Designing a minibinder against Ycf3

The starting design is a 63-residue, three-helix minibinder that lays its first helix across a largely helical surface of its target, photosystem I assembly protein Ycf3 from Blepharisma stoltei. All structures and binding effects here are computed rather than measured, and may be mistaken.

Target sequence: MECYKEAIRIDPNNAKTYNDIGDIFLNEERLEEAINHYNDAIRINPNCAIYYSNKGNALDGLGRREEAMECYKEATRIDPNDADAYNDIGTISHNEERYEEAIKHYNDAIRINPNKALYYTNKGNALFWLGRREEATECYKEVIRIDPNAVGAYYSINYLL

Starting binder: SKKEKVIEQNIFLLEVMLEVVEENGGIAEEVERVLREWRYASKNSEELFENVERKLRRLRELQ

Structure prediction before any mutation:
Amino acid sequence: MECYKEAIRIDPNNAKTYNDIGDIFLNEERLEEAINHYNDAIRINPNCAIYYSNKGNALDGLGRREEAMECYKEATRIDPNDADAYNDIGTISHNEERYEEAIKHYNDAIRINPNKALYYTNKGNALFWLGRREEATECYKEVIRIDPNAVGAYYSINYLL
Amino acid sequence: SKKEKVIEQNIFLLEVMLEVVEENGGIAEEVERVLREWRYASKNSEELFENVERKLRRLRELQ
């Protein structure tokens, strides 16, 4: 933290510094403080997709899903090749039980990055909840192909129920 | 309930993993590890996992 305070003193208009401070607060789960610093980064440089995605993550952590959605959509407008942002939009739709909409966004993420097991995991889950089990099977087989050891990690959160 | 559907989803995933083992081999130990972890965490009856356990046992006996 002291290094960032000195960086602000030397150059108070360095947007990346505020984003990095936001990341520290995000990792400490101090989500409102993270958002405030991401807003500072965005104010200085409003054309960096990463700042919006990070703000969206903090907003989603607070349960402010509509605001998070707006941030992720702005990130995809600025950088349409950010597969993670499309996946994040999909997870918001999924958590609101809009599974067909979620699948559309997971497909966007897969189109951009077809080798990330998480995207197929999320798509398979949405398909399963819709009752489209054969299609979910094909997605889960793709997860296994990409990373055979990651299946337990992707589904371990189910143990919390 | 939603909890029951999540458990069904976990069992469905294990069945997909077993299908891959039948087709290609190679992940039986991962299936066993995940099955043990999920049975412990789910606190559910053995019946929900029974089909997966029987199929895994048969696959290991064929080796």

The binder's Gln9 hydrogen-bonds to target Asn125, Trp129 and Tyr140. Binder Phe12, Leu13 and Val16 gather around target Tyr140, while binder Glu19 and Glu23 form salt bridges with target Lys141. Each mutant is made from, and compared with, the best design so far, called the reference.

Would you expect V16T to loosen the binder's hold? Yes, the predicted hold loosens. Binder Val16 rests against target Thr137 and Tyr140, and the mutant cannot be placed reliably. Threonine keeps valine's shape but trades a methyl for a hydroxyl, which is probably costly to bury here.

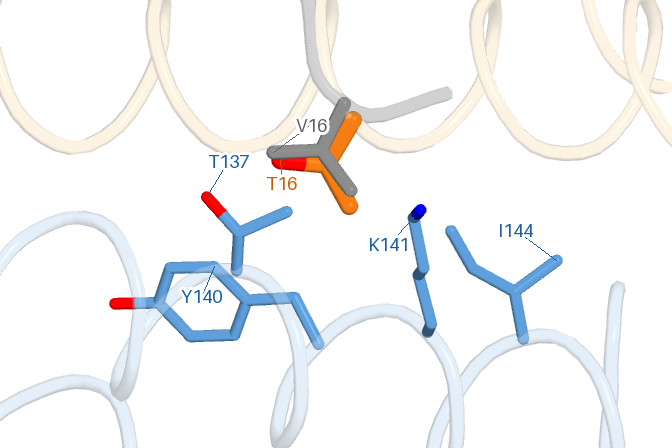
V16T near target Thr137, Tyr140, Lys141 and Ile144, with the old side chain gray, the new one orange and target residues blue. Throughout, dashed lines are the polar contacts of just the one model drawn; the text counts only contacts that most of the models share.

What does I27L do to affinity? Nothing meaningful is predicted. In a binder loop, Ile27 only grazes target Ile144 and Pro148. Leucine meets them more fully, but the extra contact brings no clear benefit, and the reference stays.

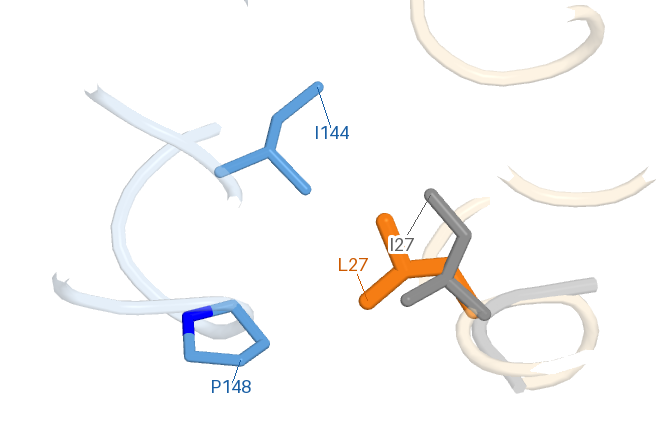
I27L beside target Ile144 and Pro148.

What is the expected affinity change for E30L? A decrease. Glu30, in the binder's second helix, brushes target Pro148, Asn149 and Gly152, and with leucine no dependable pose emerges. Such light contacts do not explain the loss.

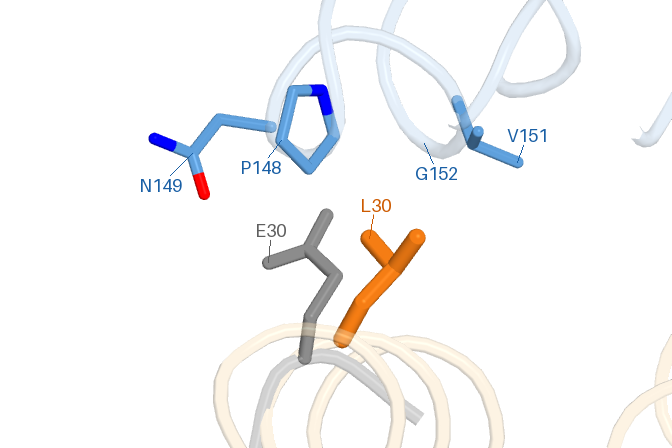
E30L, laid onto the reference pose, near target Pro148, Asn149, Val151 and Gly152.

Does L14M+R36E improve the fit at the interface? Yes, predicted binding improves greatly. Neither position, in the binder's first and second helices respectively, keeps steady contact with the target before or after, but the pose shifts. Binder Val6 reaches target Leu160, and binder Glu8 meets target Phe128 and forms a salt bridge with Arg133, while binder Glu19 stops nestling against target Lys141. The benefit seems indirect and cannot be assigned to either edit. This mutant becomes the reference.

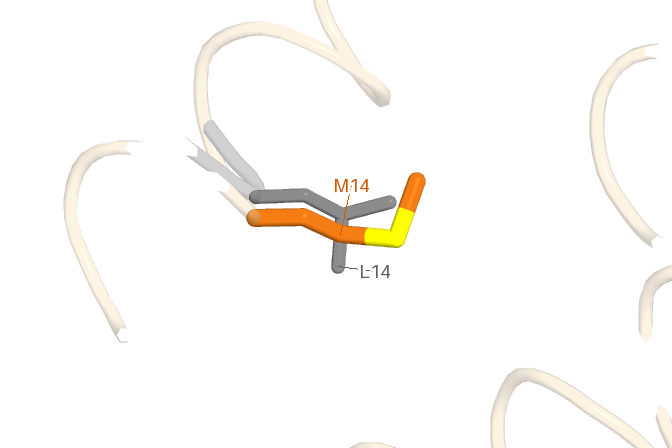
L14M, with no target residue close enough to draw.

Would you expect E37M to weaken the hold? Yes, the modelled hold weakens sharply. Glu37, in the binder's second helix, has no steady partner, and methionine only skims target Tyr155, Ser156 and Leu160. The pose moves, bringing binder Met14 onto target Tyr155, among other gains, but parting binder Val6 from target Leu160 and binder Asn10 and Trp38 from target Ile157. The trade appears to be a poor one.

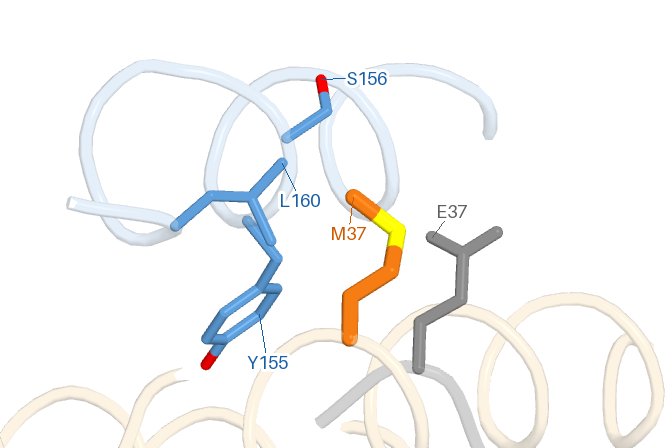
E37M, with the old binder laid onto the new pose, near target Tyr155, Ser156 and Leu160.

What does E23K+E30Q+L48M do to affinity? It lowers predicted affinity steeply. In the reference, binder Glu23 pairs with target Lys141, binder Glu30 brushes target Pro148 and Asn149, and Leu48 in the binder's third helix leans on target Leu160. The mutant finds no reliable pose. Repulsion between lysines is a plausible cause, though that edit is not isolated.

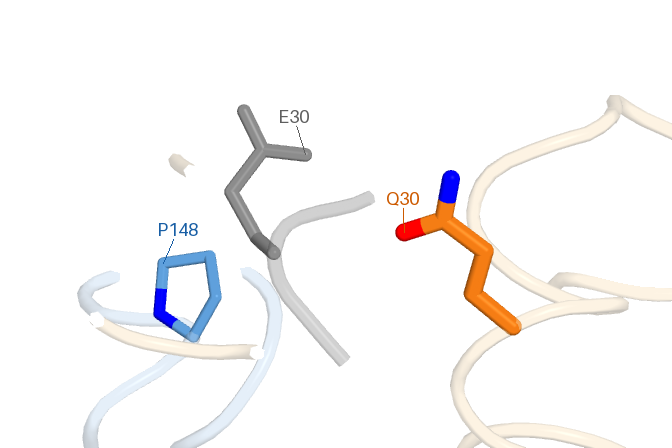
E30Q, laid onto the reference pose, beside target Pro148.

What affinity change is expected for E19Q+E23K+L48F? A large decrease. Binder Glu19 and Glu23, the salt-bridge partners of target Lys141, become neutral and positive, and a bulkier ring replaces the leucine against target Leu160. Placement is again uncertain. Lost charge pairing probably matters, although the phenylalanine may contribute.

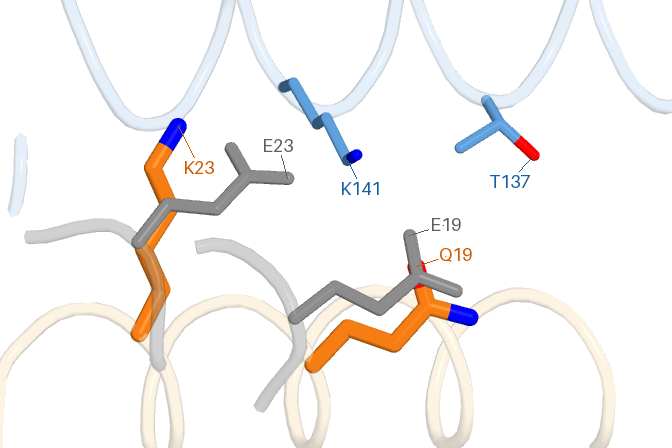
E19Q+E23K near target Thr137 and Lys141.

Does V16T improve complementarity in the current reference? No, predicted binding is far worse. Binder Val16 still sits against target Thr137 and Tyr140, and threonine again leaves no convincing pose. The earlier shift apparently makes this patch no more welcoming to a hydroxyl.

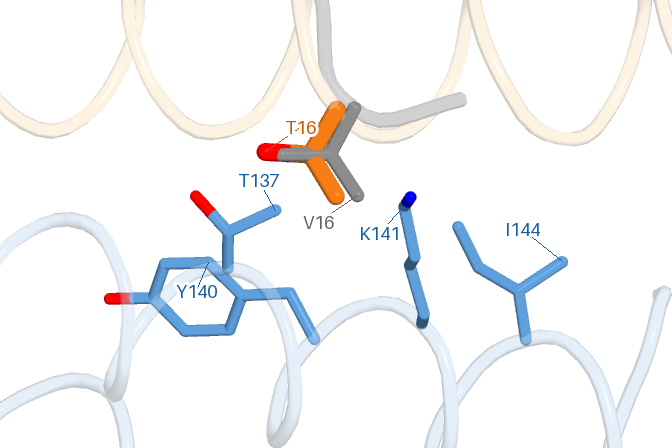
V16T among target Thr137, Tyr140, Lys141 and Ile144.

Would you expect K5I+N10S+N44W to loosen the grip? Yes, the computed grip is much looser. Binder Lys5 lies along target Phe128 and Trp129 and hydrogen-bonds to the latter's backbone. Isoleucine, with no side-chain donor, keeps only the packing against that tryptophan. Binder Ser10 and loop residue Trp44 lose their predecessors' contacts with target Ile157 and Leu161, respectively. Binder Val6 picks up target Leu161, apparently too little to compensate.

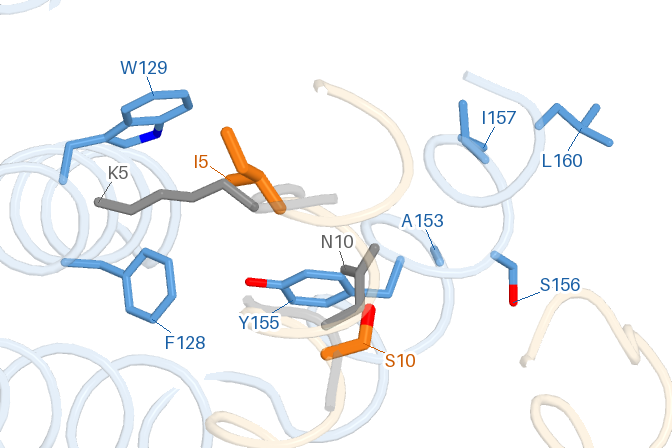
K5I+N10S with target residues including Phe128, Trp129 and Ile157.

What does F12Y+V16T+L48T do to affinity? Predicted affinity falls a long way. Binder Phe12 nests among target Phe128, Arg133, Ala136, Thr137 and Tyr140, and binder Val16 and Leu48 also make nonpolar contacts. Each position gains a hydroxyl, and the mutant cannot be placed with confidence. Since V16T is damaging alone, this says little about the other edits.

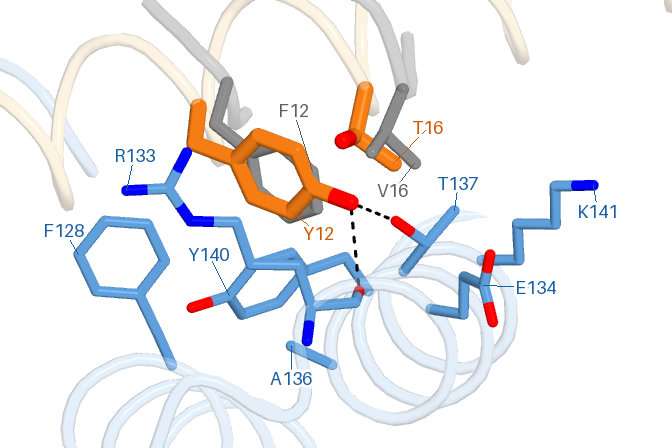
F12Y+V16T with target residues including Phe128, Arg133, Thr137 and Tyr140.

What is the expected affinity change for F12W+M17T+W38M? A steep drop. Binder Trp12 keeps phenylalanine's neighbours, binder Thr17 gains a hydrogen bond to target Tyr155, and second-helix position 38 swaps target Ile157 for Tyr155. Meanwhile, the salt bridges from binder Glu8 and Glu23 to target Arg133 and Lys141 disappear. Those losses may outweigh the gains, but no single edit can be blamed.

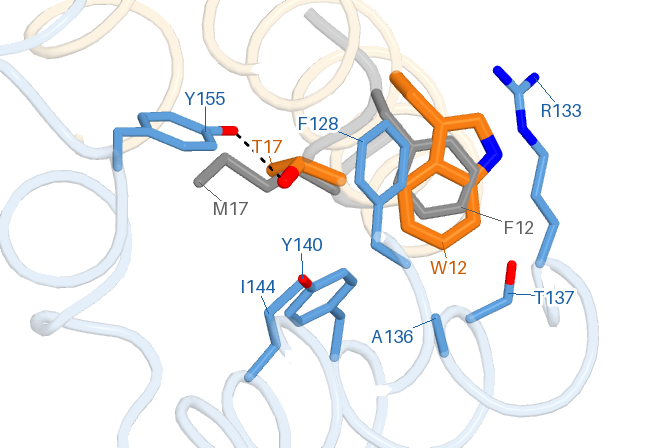
F12W+M17T with target residues including Phe128, Arg133, Tyr140 and Tyr155.

Does K3R make for a better interface? No, modelled binding worsens greatly. Lys3, early in the binder's first helix, rests on target Leu160, which arginine hardly reaches, while binder Glu19 regains packing against target Lys141. The charge is unchanged, and these small differences do not explain so large a loss.

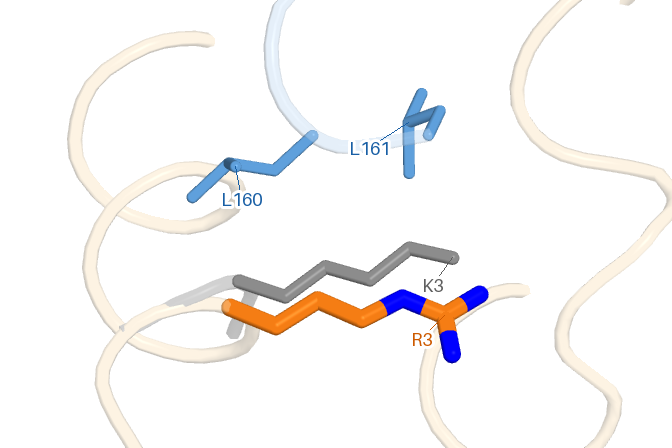
K3R near target Leu160 and Leu161.

Would you expect L13I to loosen the hold? No, the predicted hold tightens. Both side chains sit against target Tyr140, and binder Phe12 loses contact with target Thr137, so the contacts offer no clear reason. Isoleucine branches closer to the backbone and may simply fit better. The edit joins the reference.

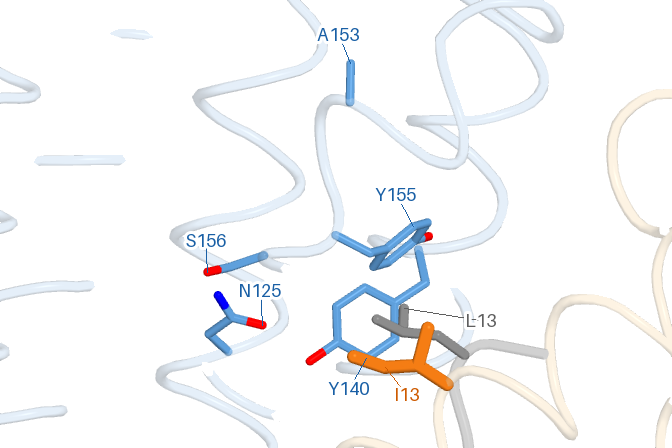
L13I with target residues including Asn125, Tyr140 and Tyr155.

What does N10A+E30P+V31I do to affinity? It raises the predicted affinity. Binder Asn10 only skims target Ser156 and Leu160, whereas alanine settles against target Tyr155. In the binder's second helix, Pro30 keeps the contact with target Pro148, and Ile31 newly brushes target Ile144, Pro148 and Val151. Binder Gln9 also gains target Tyr155, and binder Phe12 gains target Ala136 and Thr137. The small alanine may let the first helix seat more snugly, but its share is not isolated. All three edits enter the reference.

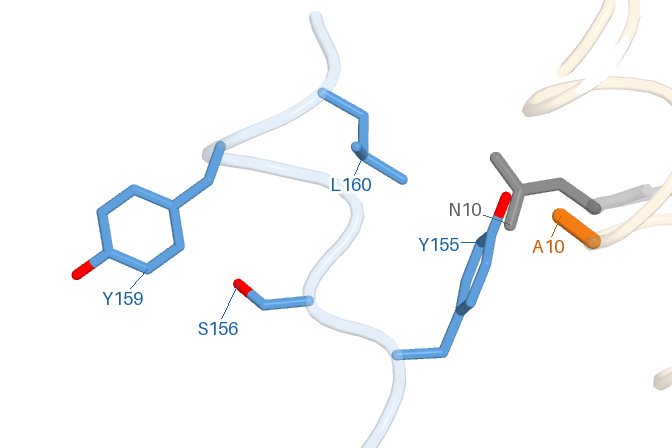
N10A near target Tyr155, Ser156, Tyr159 and Leu160.

What change in affinity is expected for V16T+I27L? A large decrease. Binder Thr16 keeps target Thr137 and Tyr140 but loses Lys141, and binder Leu27 lets go of target Pro148. The pose shifts, drawing binder Pro30 and Val34 off target Pro148 and Asn149. Given the earlier single edits, the polar threonine is the likelier cause.

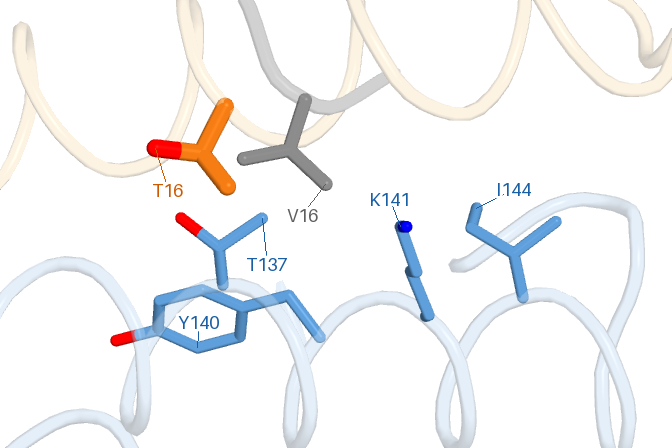
V16T beside target Thr137, Tyr140, Lys141 and Ile144.

Does I13M+V16F improve complementarity? No, computed binding is much worse. Both binder positions keep their partners and reach further, methionine to target Leu160 and phenylalanine to target Ile144. But the pose moves, and binder Gln9 loses its hydrogen bond to target Tyr140 and its contact with Tyr155. The longer side chains probably push the helix out of its seat.

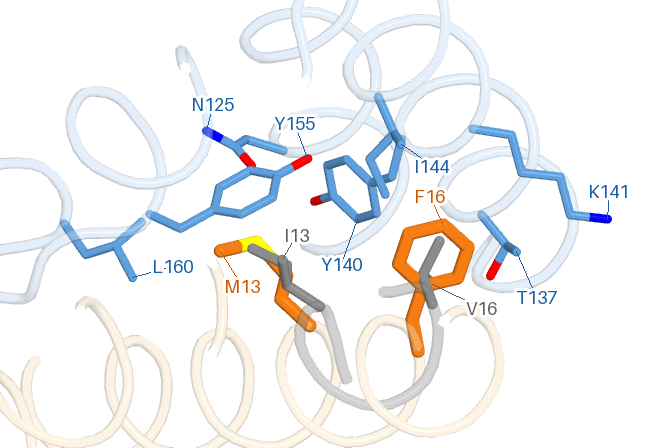
I13M+V16F with target residues including Tyr140, Ile144, Tyr155 and Leu160.

Would you expect Q9F+I13E+S45G to weaken the grip? Yes, it is predicted to weaken severely. Phenylalanine cannot make binder Gln9's hydrogen bonds to target Asn125, Trp129 and Tyr140. Glutamate puts a charge where binder Ile13 meets target Tyr140 and Tyr155, and glycine replaces a loop serine that grazes target Leu161. No trustworthy pose results, probably because of the first two edits, though neither is tested alone.

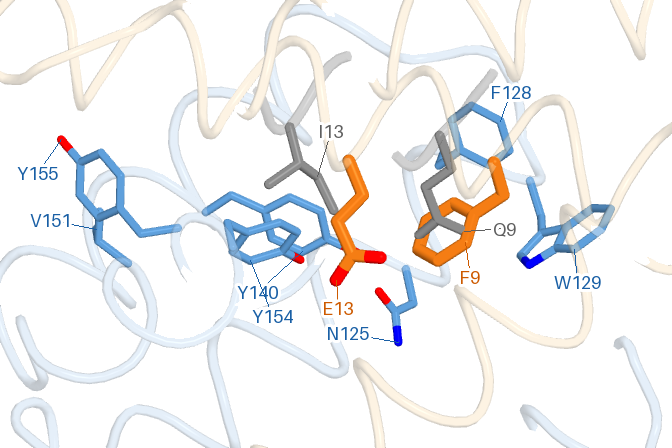
Q9F+I13E with target residues including Asn125, Trp129, Tyr140 and Tyr155.

The best design overall carries N10A+L13I+L14M+E30P+V31I+R36E. It is predicted to bind far better than the start, and its interface is modelled with confidence.

Final binder: SKKEKVIEQAIFIMEVMLEVVEENGGIAEPIERVLEEWRYASKNSEELFENVERKLRRLRELQ

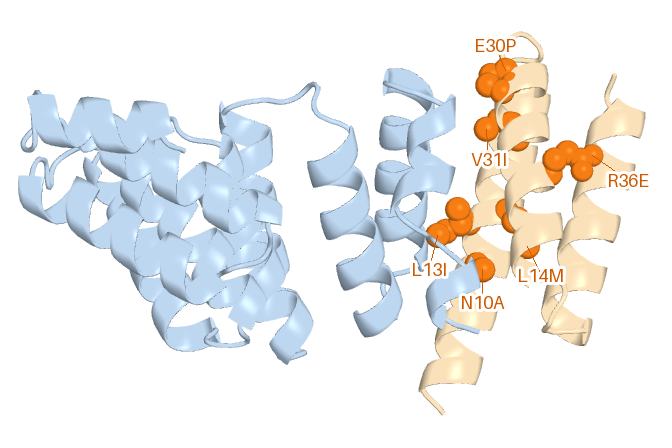
The final complex, with the target pale blue, the binder pale orange and side chains that differ from the start as orange spheres.

Against this target, the predictions favor a binder whose first helix offers a closely fitted nonpolar face: Phe12, Ile13 and Val16 around target Tyr140, a small Ala10 against target Tyr155, and Val20 against target Ile144. Polar side chains complete that face, with binder Gln9 and Lys5 supplying hydrogen bonds, binder Glu8 pairing with target Arg133, and binder Glu19 and Glu23 with target Lys141. The binder's nonpolar Ile27, Pro30, Val34, Trp38, Ala41 and Leu48 cover the target's stretch from Pro148 to Ile157, and binder Met14 and Glu36 are favored as a pair despite making no steady contact.

Most consistently, the predictions argue against threonine at binder position 16. They also disfavor K3R, E30L and E37M individually, along with combinations that enlarge the central side chains, remove Gln9's hydrogen bonds while putting a charge at position 13, or turn a positive charge toward target Lys141.